# Reading a nanobody interface through its mutations

The target is a bacterial protein with a pyridoxamine 5'-phosphate oxidase N-terminal domain, and the binder is a 112-residue nanobody. Every structure and binding effect described here is predicted by computation, not measured.

Target sequence: MNDATRLLGEQQYVELTTFRRNGTPVATPVWIAPDGDDLLIVTVDDTGKTKRLAHTARVELRPCDMRGRVDTDAPRYAARARVERGEAAVARVKKAVGAKYGWWYRALTLFEPVLDRLPGRKVRAAIIVTDVELLES

Starting nanobody: EVQLVESGGGLVQAGGSLRLSCVASGIEDGMEFMAWYRQPPGNERDWVATILYSVTKYADSVKGRFTVSRDNAKNTLYLQMNSLEPEDTATYYCWDFFIPIWGQGTLVTVSS

A model of the two together, with the target as the first chain:
């Protein structure tokens, strides 16, 4: 695991930026946890993030605070991301996020039966982040 | 920038009602899985209510008195609180399950 991946994986709150086809950045805070050399993000499939990643694997990451605010001087990281679907991918990301954010996992278990029965495209997915590199400012 | 901003708190006598609002700005993925939490003075945050699409669930202590609802056109989550009790005194926070941020909360004080 390189230092950039480790430092991001240690951050409590991280902002993920994905890009529209026209290059417009869209930033949102995410649940993110390390697993081996990867960073894993839990998300709902067929949302803005997963739709944008279908067109480009390029992402950027920045630490943020618990209010979602990013300091002007916060480091910026470039990375690549892909969406992984299916039971194994979801189990992997839930385990990693649960290990980092314990209370999140407990909250999830109260609603797991409802989440598992969501109709259509509203199932959970994993975003796998790789090739993390600090951007020089 | 994504933000959650709670409002509608205040001082109310026991038996009274308040309606809390949570306005989300900058969100793209909708407010489909949202919750209300509260933090009584000197205590940890407690779950109050959840709305997942059309399904709602409530903590036993508020069931029958509180109603959670959502207006997606306004990106706003609501908590209607009726028959308030002194034990309901807390700072109330809204929560999006998939966007891990907190607002500053809105204080509800219920006097006896």
């Amino acid at each position: 695991m390189n230092d950039a991946t480790r430092l991001l994986g240690e951050q409590q709150y991280v902002e993920l930026t994905t890009f529209r086809r026209n290059g417009t950045p869209v930033a949102t805070p995410v649940w993110i946890a390390p697993d081996g050399d990867d960073l894993l993000i839990v998300t709902v499939d067929d949302t803005g993030k997963t739709k944008r990643l279908a067109h480009t694997a390029r992402v950027e990451l920045r630490p943020c605070d618990m209010r979602g605010r990013v300091d002007t001087d916060a480091p910026r990281y470039a990375a690549r991301a892909r969406v992984e679907r299916g039971e194994a991918a979801v189990a992997r990301v839930k385990k990693a996020v649960g290990a980092k954010y314990g209370w999140w996992y407990r909250a999830l278990t109260l609603f797991e039966p409802v989440l598992d029965r969501l109709p259509g495209r509203k199932v959970r997915a994993a975003i796998i982040v790789t090739d993390v590199e600090l951007l020089e400012s | 920038e994504v933000q959650l901003v709670e409002s509608g708190g205040g001082l109310v006598q026991a038996g009274g009602s308040l309606r809390l609002s949570c306005v989300a700005s900058g969100i793209e993925d909708g407010m489909e899985f949202m919750a209300w939490y509260r933090q009584p003075p000197g205590n940890e945050r407690d779950w109050v209510a959840t709305i997942l699409y059309s399904v709602t669930k409530y903590a036993d202590s508020v069931k029958g008195r509180f109603t959670v609802s959502r207006d997606n056109a306004k990106n706003t989550l609501y908590l209607q609180m009726n028959s308030l009790e002194p034990e309901d005194t807390a700072t109330y926070y809204c929560w999006d399950f998939f966007i891990p941020i907190w607002g500053q909360g809105t204080l509800v004080t219920v006097s006896s």

Numbering is sequential along each chain, without an antibody numbering scheme, and mutations are always in the binder.

The starting nanobody's CDR3 lies along the target's Pro29, Val30 and Trp31, and framework residue Trp102 makes a backbone hydrogen bond with target Met66. CDR2 and Phe33 of CDR1 cover a hydrophobic helical face around target Phe111. The binder's Glu28 and Asp29 form salt bridges with target Arg52 and Lys49, respectively. Each design below is built on, and compared with, the best so far, called the working design.

## 1. D29H+Y53S

Asp29 touches target Thr47 and pairs with Lys49, while Tyr53 rests on target Leu118 and Lys122. The design ranks far lower and has no reliable pose. Losing a negative charge and an aromatic surface could each be costly.

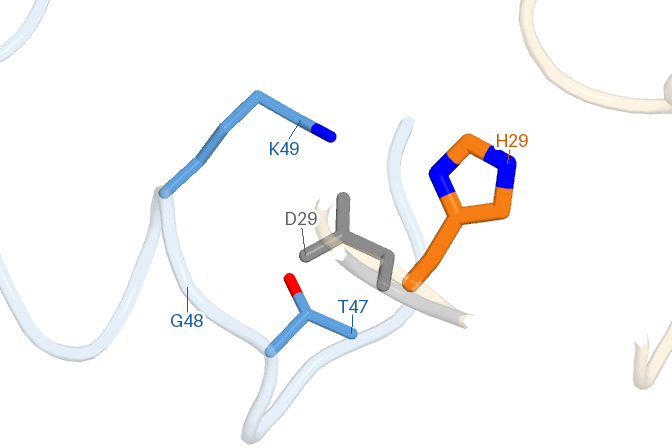
D29H, overlaid on the earlier pose near target Thr47, Gly48 and Lys49, with the old side chain gray, the new one orange and target residues blue. Dashes in these pictures mark polar contacts in a single prediction; some don't hold up in repeat predictions, and the text doesn't count them.

## 2. D29E+I99P+P100V

Asp29 pairs with target Lys49, Ile99 touches target Pro29, and Pro100 spans the target's Pro29 to Trp31. Predicted binding is much worse, with no dependable placement. Glutamate keeps the charge but reaches farther, and shifting a proline may reshape CDR3; these effects cannot be separated.

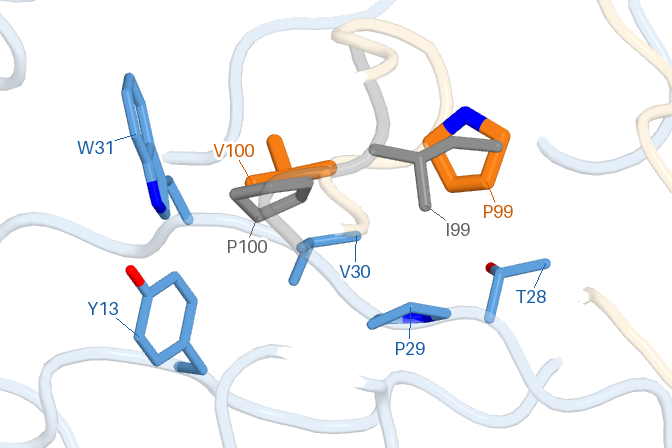
P100V and I99P beside target Thr28, Pro29, Val30 and Trp31.

## 3. E32F+K57W+I99P

Glu32 has no lasting target contact, Lys57 lies on target Phe111, and Ile99 meets target Pro29. This is a better predicted binder and becomes the working design.

Phe32 reaches target Val44, Trp57 covers Phe111 and Val114, and Pro99 keeps the Pro29 contact. Added hydrophobic packing may help, as may a loop stiffened by consecutive prolines.

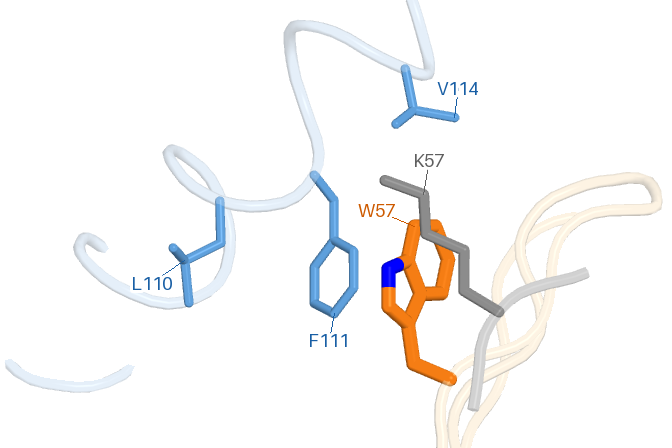
K57W beside target Leu110, Phe111 and Val114.

## 4. F32Y+T50V+I101H

Phe32, Thr50 and Ile101 touch the target's Val44, Phe111 and Arg67, respectively. The mutations are predicted to weaken binding sharply. With no trustworthy pose, contacts cannot show which is responsible.

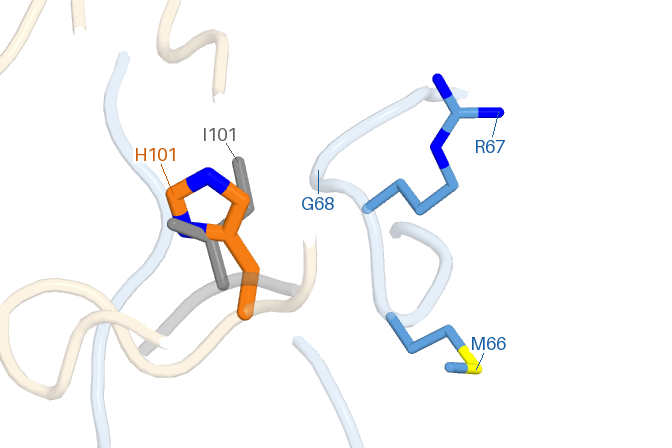
I101H, overlaid on the earlier pose near target Met66, Arg67 and Gly68.

## 5. F32E+W57K+P99N

Phe32 contacts target Val44, Trp57 covers target Phe111 and Val114, and Pro99 meets target Pro29. The design ranks about level, so the working design stays.

Glu32 makes no consistent contact and Lys57 reaches only Phe111, while Asn99 still touches Pro29. The two aromatic rings seem dispensable at this stage, and a small polar residue appears to fit at 99.

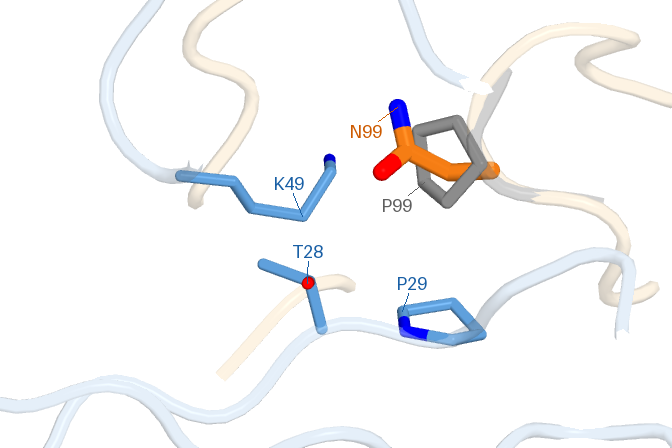
P99N beside target Thr28, Pro29 and Lys49.

## 6. G30P+F32E+W57K

Gly30 has no regular target contact; Phe32 sits on target Val44, and Trp57 on Phe111 and Val114. Predicted binding is essentially unchanged, and the working design is retained.

Pro30 and Glu32 stay clear of the target, and the binder's Leu52 joins Lys57 on Phe111. Since reverting 32 and 57 again costs little, position 99 probably supplied much of the gain in design 3.

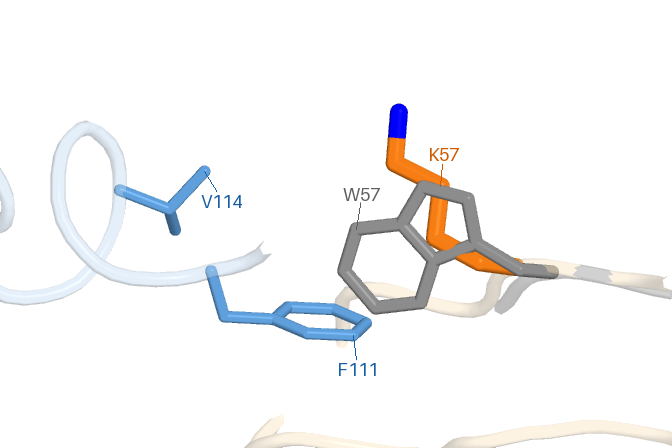
W57K beside target Phe111 and Val114.

## 7. P99L+I101V

Pro99 lies against target Pro29, and Ile101 against target Arg67. The result is a much poorer predicted binder.

Val101 touches target Pro29 and Met66 through Gly68, but Leu99 only grazes Thr28, Pro29 and Trp31. Leucine may fit this turn poorly, although the valine could share the blame.

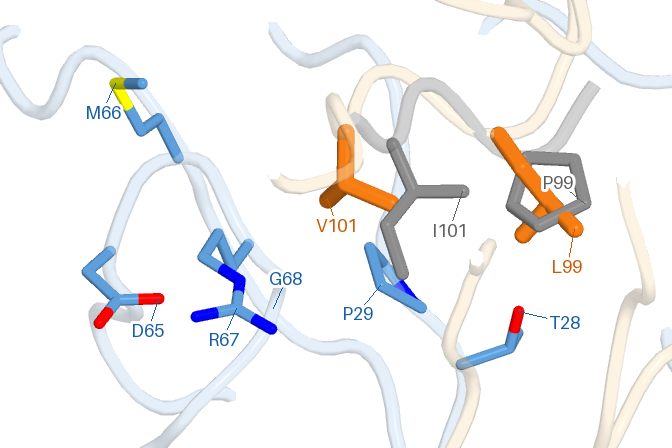
I101V and P99L beside target Thr28, Pro29, Met66, Arg67 and Gly68.

## 8. W57K+P99F

Trp57 covers target Phe111 and Val114, and Pro99 touches target Pro29. The design ranks far lower, without a credible pose. W57K was tolerated in designs 5 and 6, so suspicion falls on Phe99, whose ring may be too bulky.

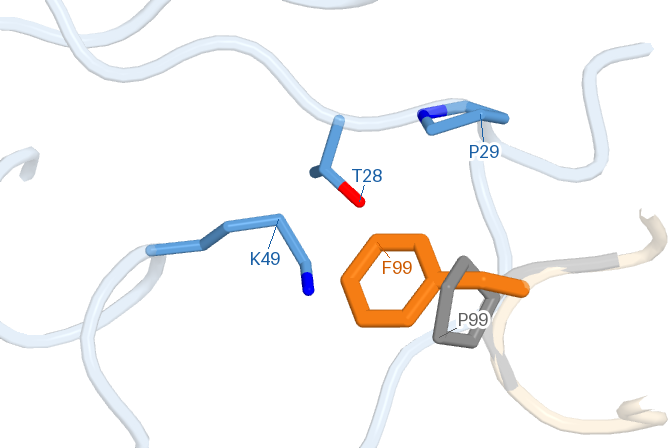
P99F, overlaid on the earlier pose near target Thr28, Pro29 and Lys49.

## 9. F33Y+T56L

Phe33 rests on target Phe111, while Thr56 makes no persistent target contact. The pair is predicted to strengthen binding and is carried forward.

Tyr33 hydrogen-bonds to the target backbone at Leu108, Phe111 and Glu112 while keeping its ring packed. The binder's Phe32 moves onto target Leu115 and Lys122, and its Tyr37 meets Leu108. Leu56 remains off the target, making the new hydroxyl the likelier cause.

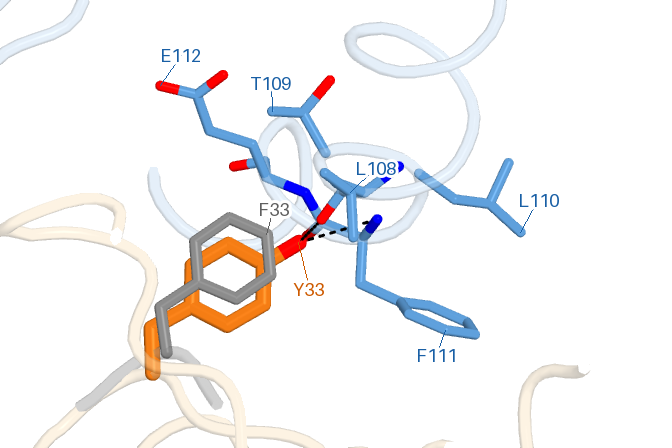
F33Y beside target Leu108 through Glu112.

## 10. W57Y+P99Y

Trp57 spans target Phe111 and Val114, and Pro99 sits on target Pro29. This design is predicted to bind far worse.

Tyr57 keeps only Phe111, and Tyr99 trades Pro29 for target Thr28. Position 57 earlier did without Val114, so a large ring at 99 is again the likelier problem.

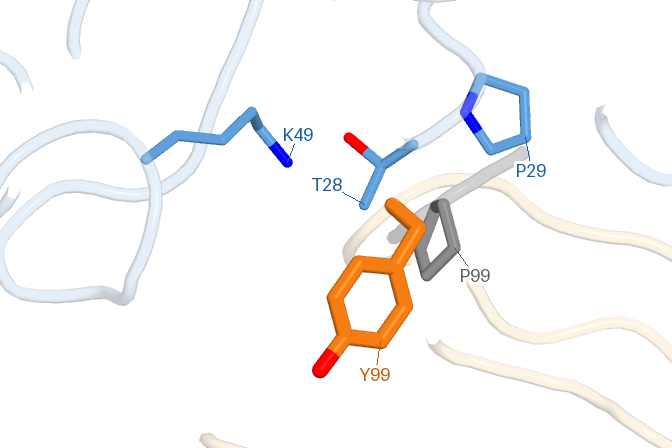
P99Y beside target Thr28, Pro29 and Lys49.

## 11. D29R+F32L+F97S

Asp29 now touches target Thr47 and hydrogen-bonds to the Gly48 backbone. Phe32 lies on target Leu115 and Lys122, and Phe97 on Thr109 and Glu112. The variant ranks much lower, and its placement is uncertain. Arginine may be repelled by target Lys49, and two packed rings disappear as well.

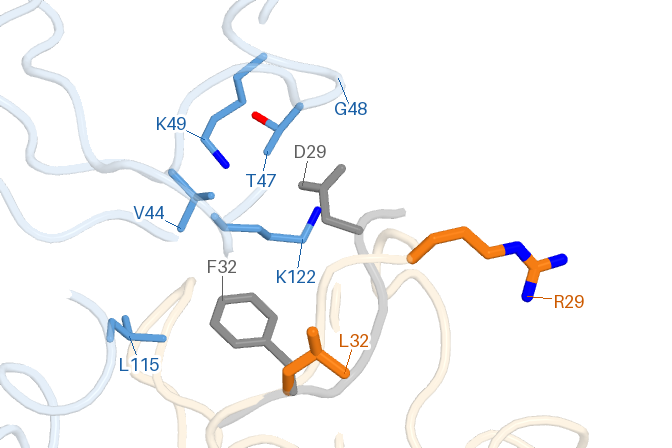
D29R and F32L, overlaid on the earlier pose near target Thr47, Lys49, Leu115 and Lys122.

## 12. T50Y+F98E

Thr50 touches target Phe111, and Phe98 lies along target Val42, Thr43 and Val44. Predicted binding is far better, making this the working design.

Tyr50 packs against target Leu108 and Phe111 and hydrogen-bonds to the Ala107 backbone. Glu98 keeps Val44 while adding a hydrogen bond to Thr43 and a salt bridge with Lys49. Both combine packing with well-matched polar chemistry, so either may contribute.

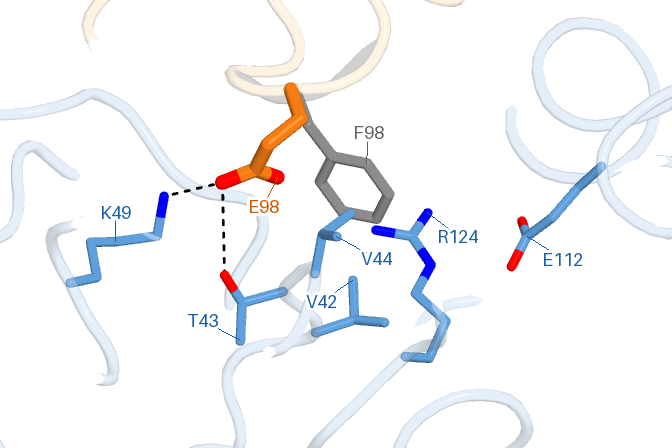
F98E beside target Thr43, Val44, Lys49 and Arg124.

## 13. E98D+P99H

Glu98 engages target Thr43, Val44 and Lys49, while Pro99 meets target Pro29. These mutations are predicted to weaken binding greatly.

Asp98 retains those partners, His99 touches Thr28 and Pro29, and the binder's Tyr33 loses its bond to target Leu108. The local contacts do not explain so large a drop. Another aromatic ring at 99, or the shorter acid, may shift the binder.

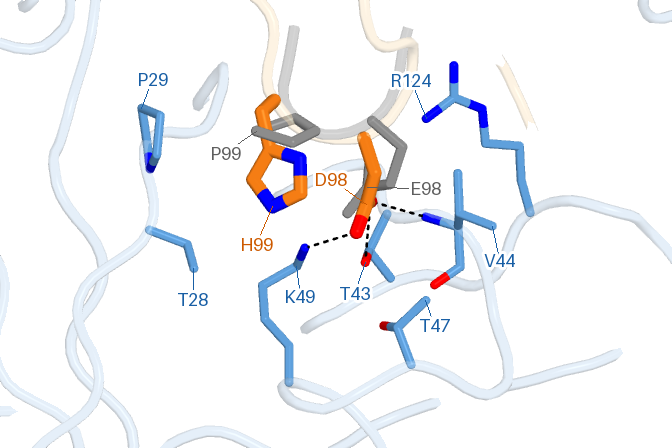
E98D and P99H beside target Thr28, Pro29, Thr43, Val44 and Lys49.

## 14. F32K+Y50F

Phe32 rests on target Leu115 and Lys122; Tyr50 bonds to target Ala107 and covers Leu108 and Phe111. This is a far poorer predicted binder.

Lys32 brings positive charge close to Lys122, Phe50 makes no stable contact, and the binder's Tyr33 loses some backbone bonds. Repulsion and the missing hydroxyl are both plausible causes.

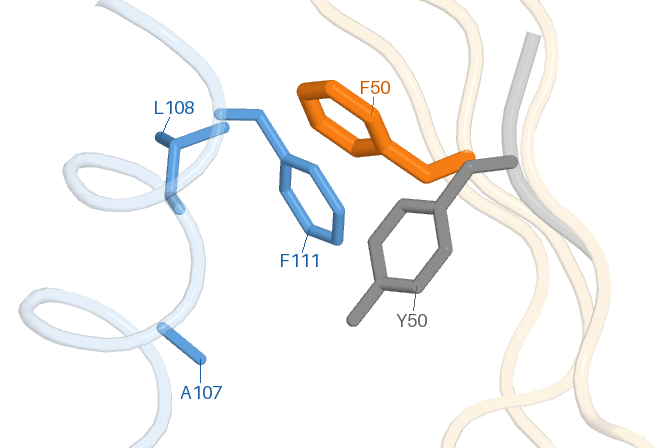
Y50F beside target Ala107, Leu108 and Phe111.

## 15. Y33F+Y50T

Tyr33 bonds to the target backbone at Leu108, Leu110 and Phe111, and Tyr50 at Ala107. The design ranks lower.

Both replacements still touch Phe111, but the hydrogen bonds are gone, which supports a joint role for the tyrosines. The binder's Glu98 gains a salt bridge with target Arg124, perhaps softening the loss.

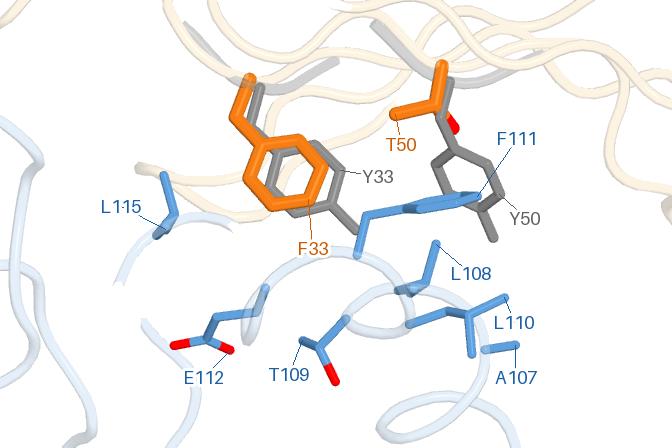
Y33F and Y50T beside target Ala107 through Glu112.

## 16. F97Q+I101F

Phe97 contacts target Val44, Glu112 and Arg124, and Ile101 touches target Pro29 and Arg67. The design is predicted to bind much worse.

Gln97 keeps only Arg124, while Phe101 has the same partners as isoleucine. The binder's Phe32 also leaves target Leu115 and Lys122. Lost packing at 97 or extra bulk at 101 may unsettle the interface.

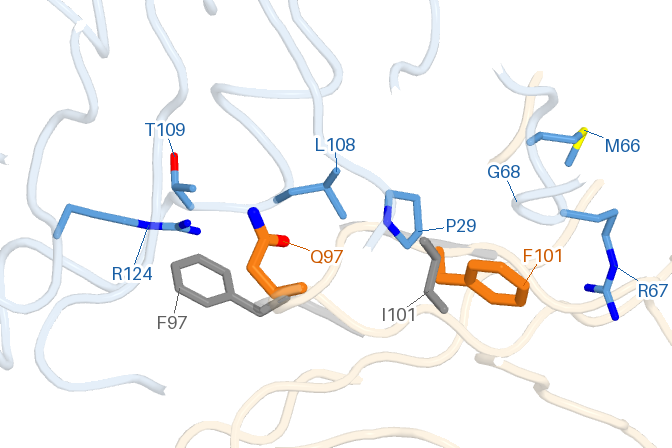
F97Q and I101F beside target Pro29, Arg67, Thr109 and Arg124.

## What the target asks of a binder

Design 12 is the best overall, ranking far above the start with a confidently predicted interface. It carries E32F+F33Y+T50Y+T56L+K57W+F98E+I99P.

Final nanobody: EVQLVESGGGLVQAGGSLRLSCVASGIEDGMFYMAWYRQPPGNERDWVAYILYSVLWYADSVKGRFTVSRDNAKNTLYLQMNSLEPEDTATYYCWDFEPPIWGQGTLVTVSS

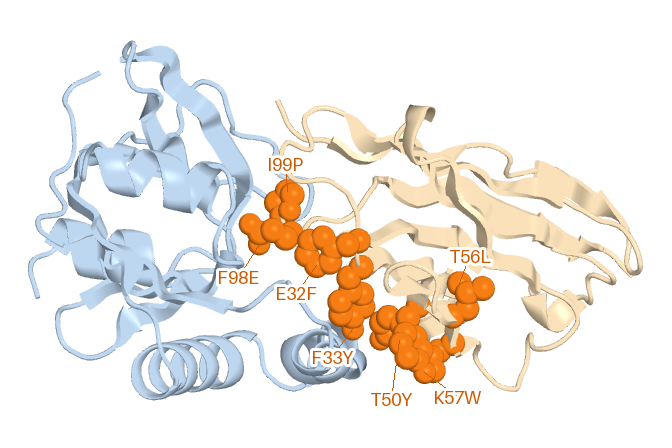
The final complex, with the target pale blue, the binder pale orange and side chains that differ from the start as orange spheres.

The predictions favor tyrosines at binder positions 33 and 50, whose rings pack around target Phe111 while their hydroxyls reach the helix backbone. They also favor glutamate at 98, facing target Thr43 and Lys49. Binder Leu52, Tyr53 and Trp57 extend the hydrophobic cover, although lysine was tolerated at 57.

Against target Pro29, binder position 99 does best with compact proline or asparagine; every design with leucine or an aromatic ring there ranks far lower. The predictions support keeping the binder's Asp29, Phe97, Pro100 and Ile101, though each was changed only alongside other residues. With the same caution, they argue against positive charge at binder positions 29 and 32, near the target's Lys49 and Lys122.